# Editing a nanobody against a HepT-like protein

The target is a HepT-like domain-containing protein from Eubacteriales.

Target sequence: MITPVEYLALKSRVQEELNNIKRLEASLRRLKLFPAIKADSINGLPLDDEISCRVIGSYLHDYYCCLERVFFHIARSFGESIPKGEQWHKELLLEMTLDIPGVRRAVLSKKTMAQVDELRGFRHVFRNAYGFNLSPKKEQLVLAGLAEISRGIKRHLDAFFRDMDQLILKDR

Starting nanobody, numbered sequentially along the chain: EVQLVESGGGLVQPGRSLTLSCAASGFTFSKYGYGWYRQAPGKQRELVAAIEDTSTAYADSVKGRFTISRDNAKNSIYLQMNSLRPEDTALYYCAAWNFALKLWYWGQGTQVTVSS

The two are predicted to dock like this:
């Protein structure tokens, strides 16, 4: 069972990552790439230019890493959710969609989890490919989906913590 | 009989400080966790600070301004509230819990009003 001290610490760690996400979104907004792709270039370079792809890829990579840290903090704080196997990144996302009786409610819908999983797949490619081999078409598709991920994550986390606040208080 | 008695509430101006105290009796003080909750008019009760043994945690709305502490010799818990804001206005409750025994205790509350 999560204690009040552990719960406050979790909320603080999650908020820290949400602030990092806000910072990434602000940067993408300045580039006119968020919430919708309205620019055709970054500093004069077309979006399919190698340098533009590296910039976009770096933001998508960081965005996913922030989300993964949120889910990892939730899983660790509840202790009983568990980590398993070589595919733990994907398993962590799946676990966020499950109610765990006596422990916590689901954090994400299956729809939002699937969208985050596409971002995870891109991050894997980004880490394992040379930058000059990044696909501009695939990258722009992932980028175009980021606004929906952002709305879903914020809505679901707000609901999750609102419910948990009541559970922590209701048992008194 | 178990008791939690808060004191130190009052009316203060924005930017000033206040220290809340909670005297605990009727149980083994060291076996419990403690926290300060607050409830503003029309709002849900919220946990703002907690201490369990030596570990502390704070709600983001008060982090850096409030400090919870305990004095085992005096069976007392404190909340140092600095840089107070009008939105800190609330009835503040001391709470004690022991999860192994499934026990929770509440004080009656002390009013803090931050206003010009």
């Amino acid at each position: 069972m999560i204690t009040p001290v552990e719960y406050l610490a979790l909320k603080s760690r999650v908020q820290e990552e949400l602030n990092n996400i806000k910072r990434l979104e602000a940067s993408l907004r300045r580039l006119k790439l968020f919430p919708a792709i309205k620019a055709d270039s970054i500093n004069g370079l077309p979006l399919d230019d190698e340098i533009s792809c590296r910039v976009i890829g770096s933001y998508l990579h960081d965005y996913y890493c922030c989300l993964e840290r949120v889910f990892f903090h939730i899983a660790r704080s509840f202790g009983e959710s568990i980590p398993k196997g070589e595919q733990w990144h994907k398993e962590l996302l799946l676990e966020m969609t499950l109610d765990i009786p006596g422990v916590r409610r689901a954090v994400l819908s299956k729809k939002t989890m699937a969208q985050v999983d596409e971002l995870r797949g891109f991050r894997h490619v980004f880490r394992n490919a040379y930058g000059f081999n990044l696909s501009p078409k695939k990258e722009q598709l992932v980028l175009a989906g980021l606004a929906e991920i952002s709305r879903g994550i914020k809505r679901h986390l707000d609901a999750f913590f609102r419910d948990m606040d009541q559970l922590i208080l209701k048992d008194r | 009989e178990v008791q939690l008695v808060e004191s130190g509430g009052g009316l203060v101006q924005p930017g000033r400080s206040l220290t809340l105290s909670c005297a605990a009796s009727g149980f083994t003080f060291s076996k419990y966790g403690y926290g300060w909750y607050r409830q503003a008019p029309g709002k849900q009760r919220e946990l703002v600070a907690a201490i369990e043994d030596t570990s502390t945690a704070y709600a983001d709305s008060v982090k850096g301004r409030f400090t919870i502490s305990r004095d085992n010799a005096k069976n007392s818990i404190y909340l140092q509230m600095n840089s107070l804001r009008p939105e800190d206005t609330a009835l503040y409750y001391c709470a004690a819990w022991n999860f192994a025994l499934k026990l929770w205790y509440w004080g009656q509350g002390t009013q803090v009003t931050v206003s010009s």

The structures and binding effects described here may be plausible, but they are computed predictions, not measurements.

The first mutant makes two replacements in the binder's CDR2 loop: E to M at position 52 and T to V at position 56. E52 hydrogen-bonds to target T3 and rests against T3 and V5, while T56 only grazes V5. Predicted binding is reduced, so the starting design remains the incumbent. The model cannot place the mutant with confidence. Losing the hydrogen bond is a plausible cause, though either replacement could be responsible.

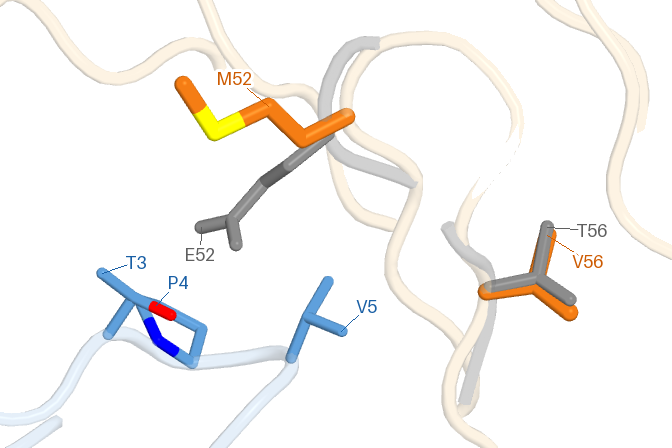
E to M at 52 and T to V at 56, overlaid on the earlier pose, with old side chains gray, new ones orange and target T3, P4 and V5 blue. Dashes in these pictures mark polar contacts in a single prediction; the text goes by what most predictions agree on, which may be fewer bonds.

The next mutant has E to V at position 52 and T to Y at position 56, altering the same contacts with target T3 and V5. The result is a predicted loss, and no reliable pose emerges. Valine cannot supply glutamate's side-chain hydrogen bond, but the bulky tyrosine may also contribute.

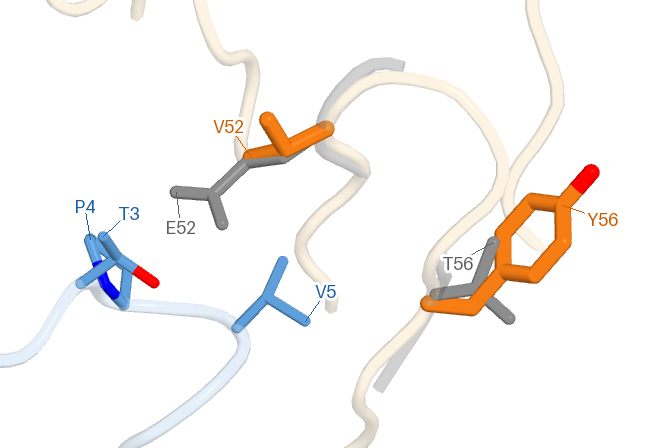
E to V at 52 and T to Y at 56, overlaid on the earlier pose beside target T3, P4 and V5.

A to G at position 57 removes a CDR2 methyl group that sits against target V5 and L8. Predicted binding is improved, and this mutant becomes the incumbent. Glycine only brushes those two residues, so the contacts do not explain the gain.

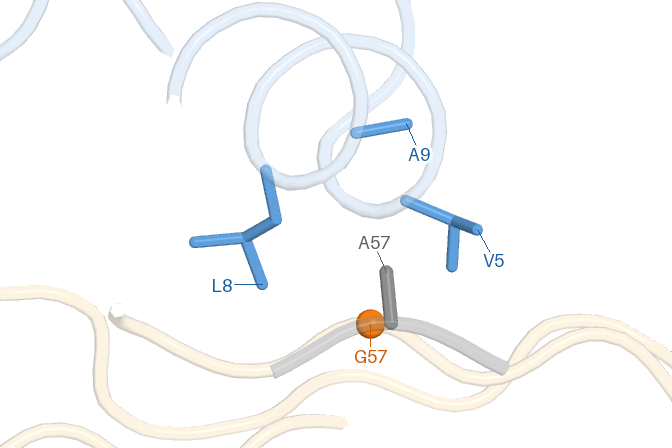
A to G at 57, with target V5, L8 and A9.

E to K at position 52 reverses the charge of the side chain that bonds to target T3 and touches V5. By the model, this mutant is much less likely to bind. It has no dependable pose. Glutamate can accept a hydrogen bond from threonine's hydroxyl, whereas charged lysine can only donate, which may account for the difference.

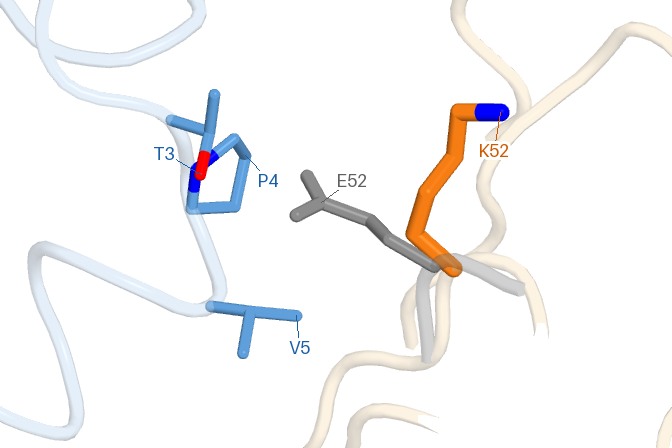
E to K at 52, overlaid on the earlier pose near target T3, P4 and V5.

G to W at position 57 comes with A to M at position 59. Both original residues lightly touch target L8, and G57 also skims V5. There is a large predicted loss, and the model finds no convincing arrangement. Added bulk may crowd the target helix, though the two replacements cannot be judged separately.

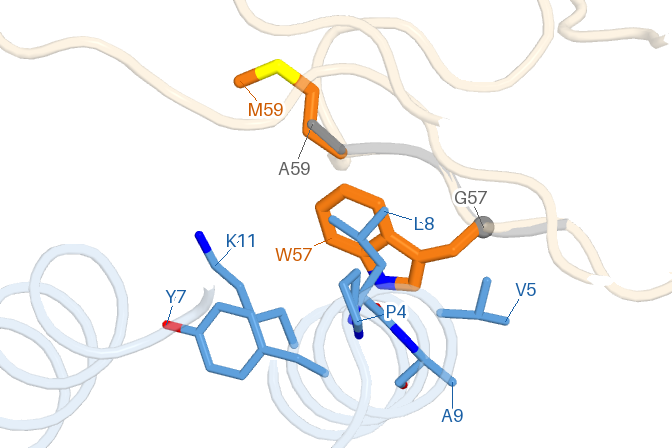
G to W at 57 and A to M at 59, overlaid on the earlier pose by target residues including V5, L8 and K11.

In CDR3, F to W at position 99 enlarges a ring that lies against target I2, T3 and P4. Predicted binding is essentially unchanged, and F99 stays. The tryptophan keeps those contacts, reaches target M1 and hydrogen-bonds to its backbone, while binder W106 gains contact with target R172. Chain ends are often mobile, so these additions may be worth little.

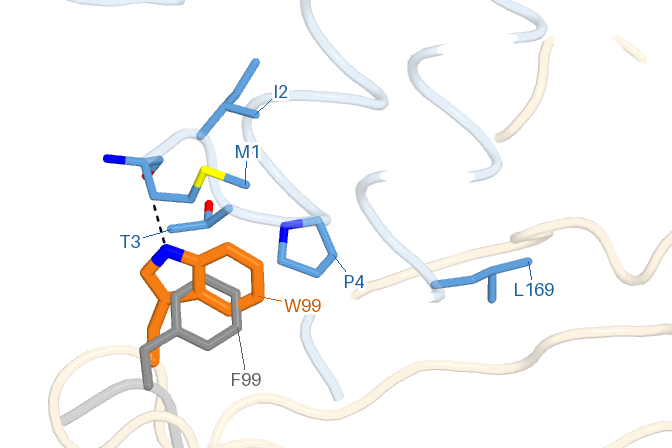
F to W at 99, with target M1, I2, T3, P4 and L169.

Another mutant pairs Y to M at position 58 in CDR2 with L to A at position 103 in CDR3. Y58 makes glancing contact with target L8, as L103 does with target R172. The pair brings a predicted gain and is carried forward. M58 still only grazes L8, A103 has no steady partner, and binder W104 loses its contact with R172. Nothing here clearly explains the gain or shows which replacement earns it.

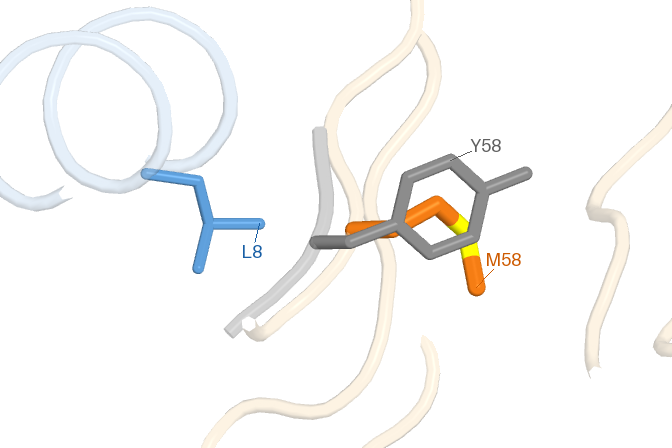
Y to M at 58, beside target L8.

A to I at position 50 is combined with E to V at position 52. In CDR2, A50 nestles against target P4 and V5, next to the bond between E52 and target T3. Predicted binding is sharply reduced, and the pose becomes uncertain. Isoleucine may overfill a tight space while valine gives up the hydrogen bond.

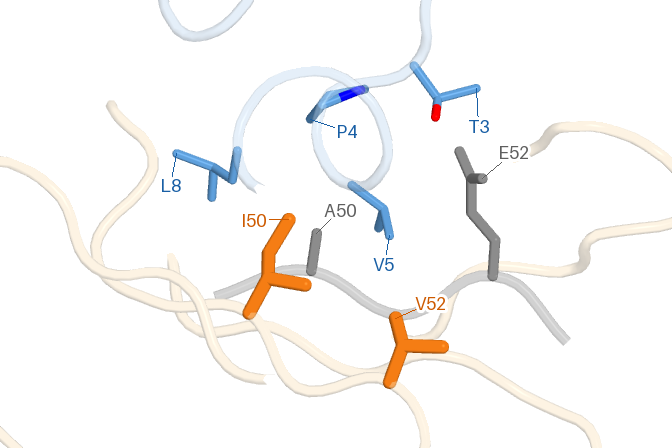
A to I at 50 and E to V at 52, with target T3, P4, V5 and L8.

M to F at position 58 puts a ring where methionine just reaches target L8. The model finds this mutant about as likely to bind, so M58 stays. Phenylalanine touches L8 just as lightly, suggesting that this position supplies little direct packing.

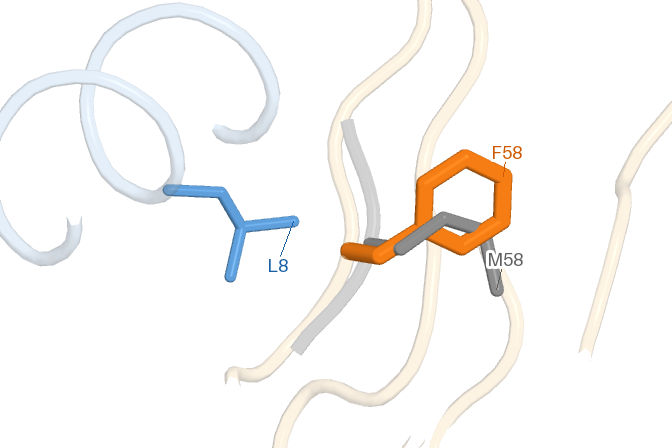
M to F at 58, beside target L8.

G to A at position 57 restores the starting residue where glycine skims target V5 and L8. Predicted binding is about the same, and the incumbent keeps glycine. Alanine sits more firmly on both residues, and binder D60 settles against target S12, but binder Q44 loses its hydrogen bond to target Q166. These shifts may cancel, and glycine's earlier advantage seems to depend on the surrounding sequence.

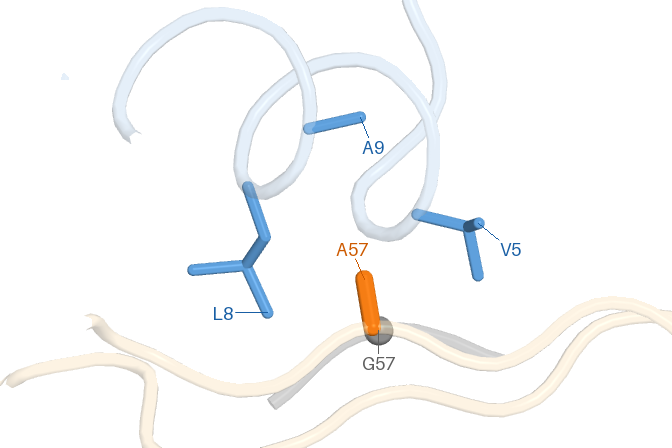
G to A at 57, with target V5, L8 and A9.

W to A at position 97 removes a CDR3 ring that rests on target P4. The predicted loss is large, with no trustworthy pose left to inspect. Aromatic faces pack well against proline rings, so this pairing probably anchors the interface.

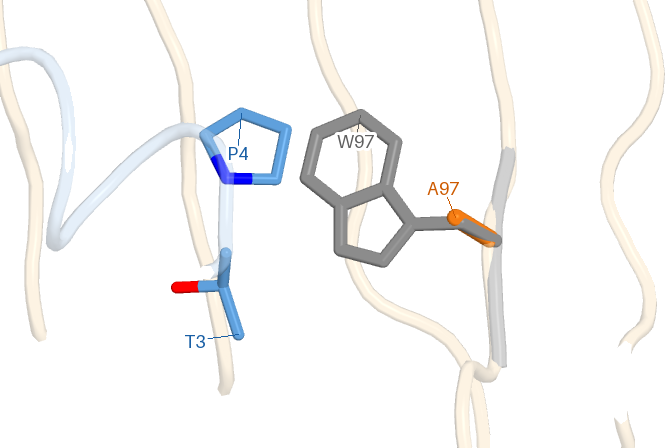
W to A at 97, overlaid on the earlier pose with target T3 and P4.

W to S at position 104 removes another CDR3 ring that rests on target P4. Predicted binding is greatly improved, making this the incumbent. Serine hydrogen-bonds to the backbone of target L169, and the binder's framework contacts shift too. Y37 bonds to the backbone of target D165, the backbone of R45 takes over from Q44 in bonding to target Q166, and L47 gains contact with target Y7. The smaller side chain probably lets the nanobody seat more closely against the target's C-terminal end.

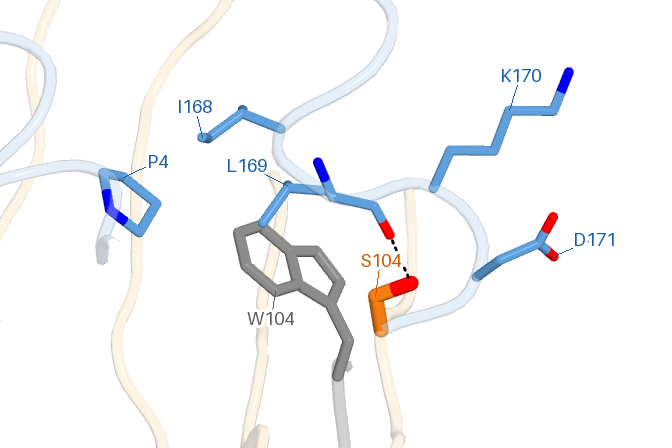
W to S at 104, with target P4 and I168 through D171.

E to W at position 52 puts a large aromatic group where glutamate bonds to target T3 and leans on T3 and V5. By the model, binding becomes far less likely. No clear pose is found, plausibly because tryptophan both adds bulk and removes the hydrogen-bond acceptor.

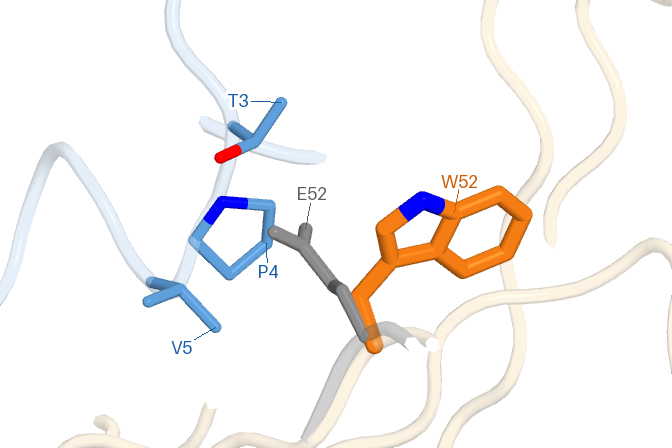
E to W at 52, overlaid on the earlier pose near target T3, P4 and V5.

E to I at position 52 offers those same target residues, T3 and V5, a compact hydrophobic side chain. This gives a large predicted loss, and the binder's placement is unresolved. Nonpolar contact with V5 apparently cannot substitute for the polar bond to T3.

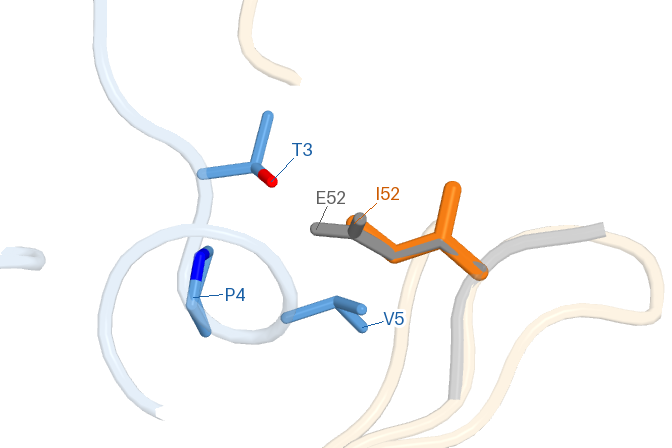
E to I at 52, overlaid on the earlier pose near target T3, P4 and V5.

G to A at position 57 is now paired with F to Y at position 99. In the incumbent, G57 brushes target V5 and L8, while F99 touches target M1, P4, L169 and R172. Predicted binding is reduced, so neither is kept. Alanine presses on V5 and L8, and tyrosine contacts only target M1 and T3. Binder S104 shifts its bond from the backbone of target L169 to that of K170, and binder L47 loses target Y7. The added hydroxyl may stop the ring from bridging the target's two ends, although alanine could share the responsibility.

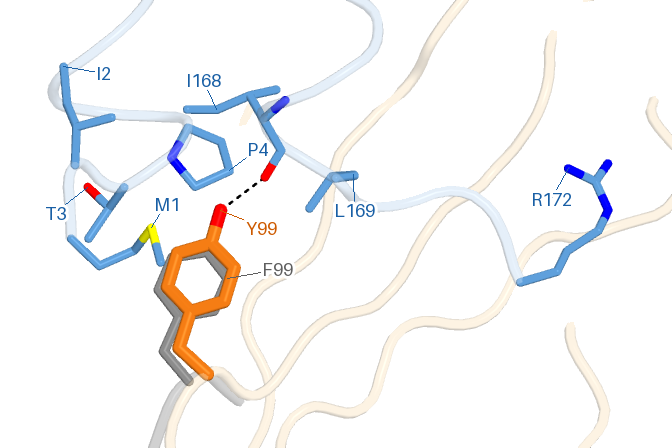
F to Y at 99, with target residues including M1, T3, P4, L169 and R172.

A to F at position 50 adds a ring to the small side chain lying against target P4 and V5. Predicted binding is greatly reduced, and the model settles on no reliable pose. As with isoleucine here, lack of room is a likely explanation.

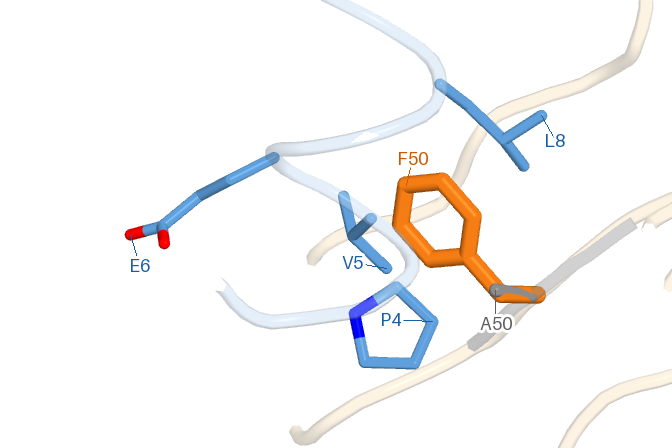
A to F at 50, overlaid on the earlier pose with target P4, V5, E6 and L8.

The best design overall carries A to G at position 57, Y to M at position 58, L to A at position 103 and W to S at position 104. Its predicted binding is greatly improved over the start, and its interface is modelled with confidence.

Final sequence: EVQLVESGGGLVQPGRSLTLSCAASGFTFSKYGYGWYRQAPGKQRELVAAIEDTSTGMADSVKGRFTISRDNAKNSIYLQMNSLRPEDTALYYCAAWNFALKASYWGQGTQVTVSS

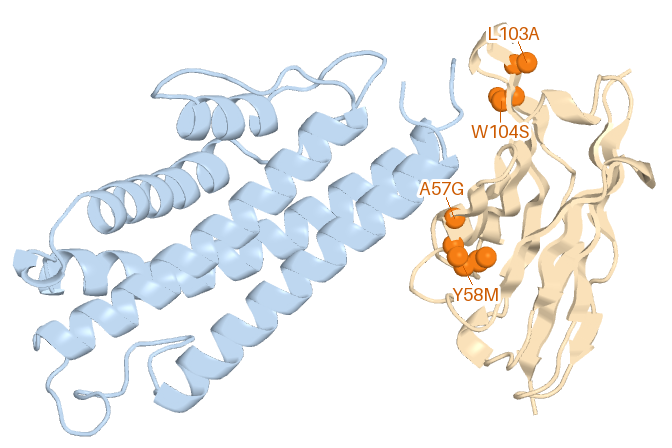
The final complex, with the target pale blue, the binder pale orange and side chains that differ from the start as orange spheres.

The predictions favor a binder that holds both ends of the target chain. Around target T3, P4 and V5, they favor glutamate at 52 for its hydrogen bond, tryptophan at 97 against the proline and a small alanine at 50. Phenylalanine at 99 bridges to target L169 and R172, while a small, polar serine at 104 reaches the backbone of L169.

The modelled framework contacts, untested by replacement, complete the interface. Binder L47 lies against target P4, Y7 and L8, binder D60 and K63 bond to target S12, and binder Y37, R45 and W106 engage target D165, Q166 and L169.

The predictions argue against hydrophobic or positive residues at 52, extra bulk at 50, trimming W97 to alanine and keeping tryptophan at 104. More tentatively, since the evidence comes from paired replacements, they disfavor large side chains at 57 and 59 and tyrosine at 99.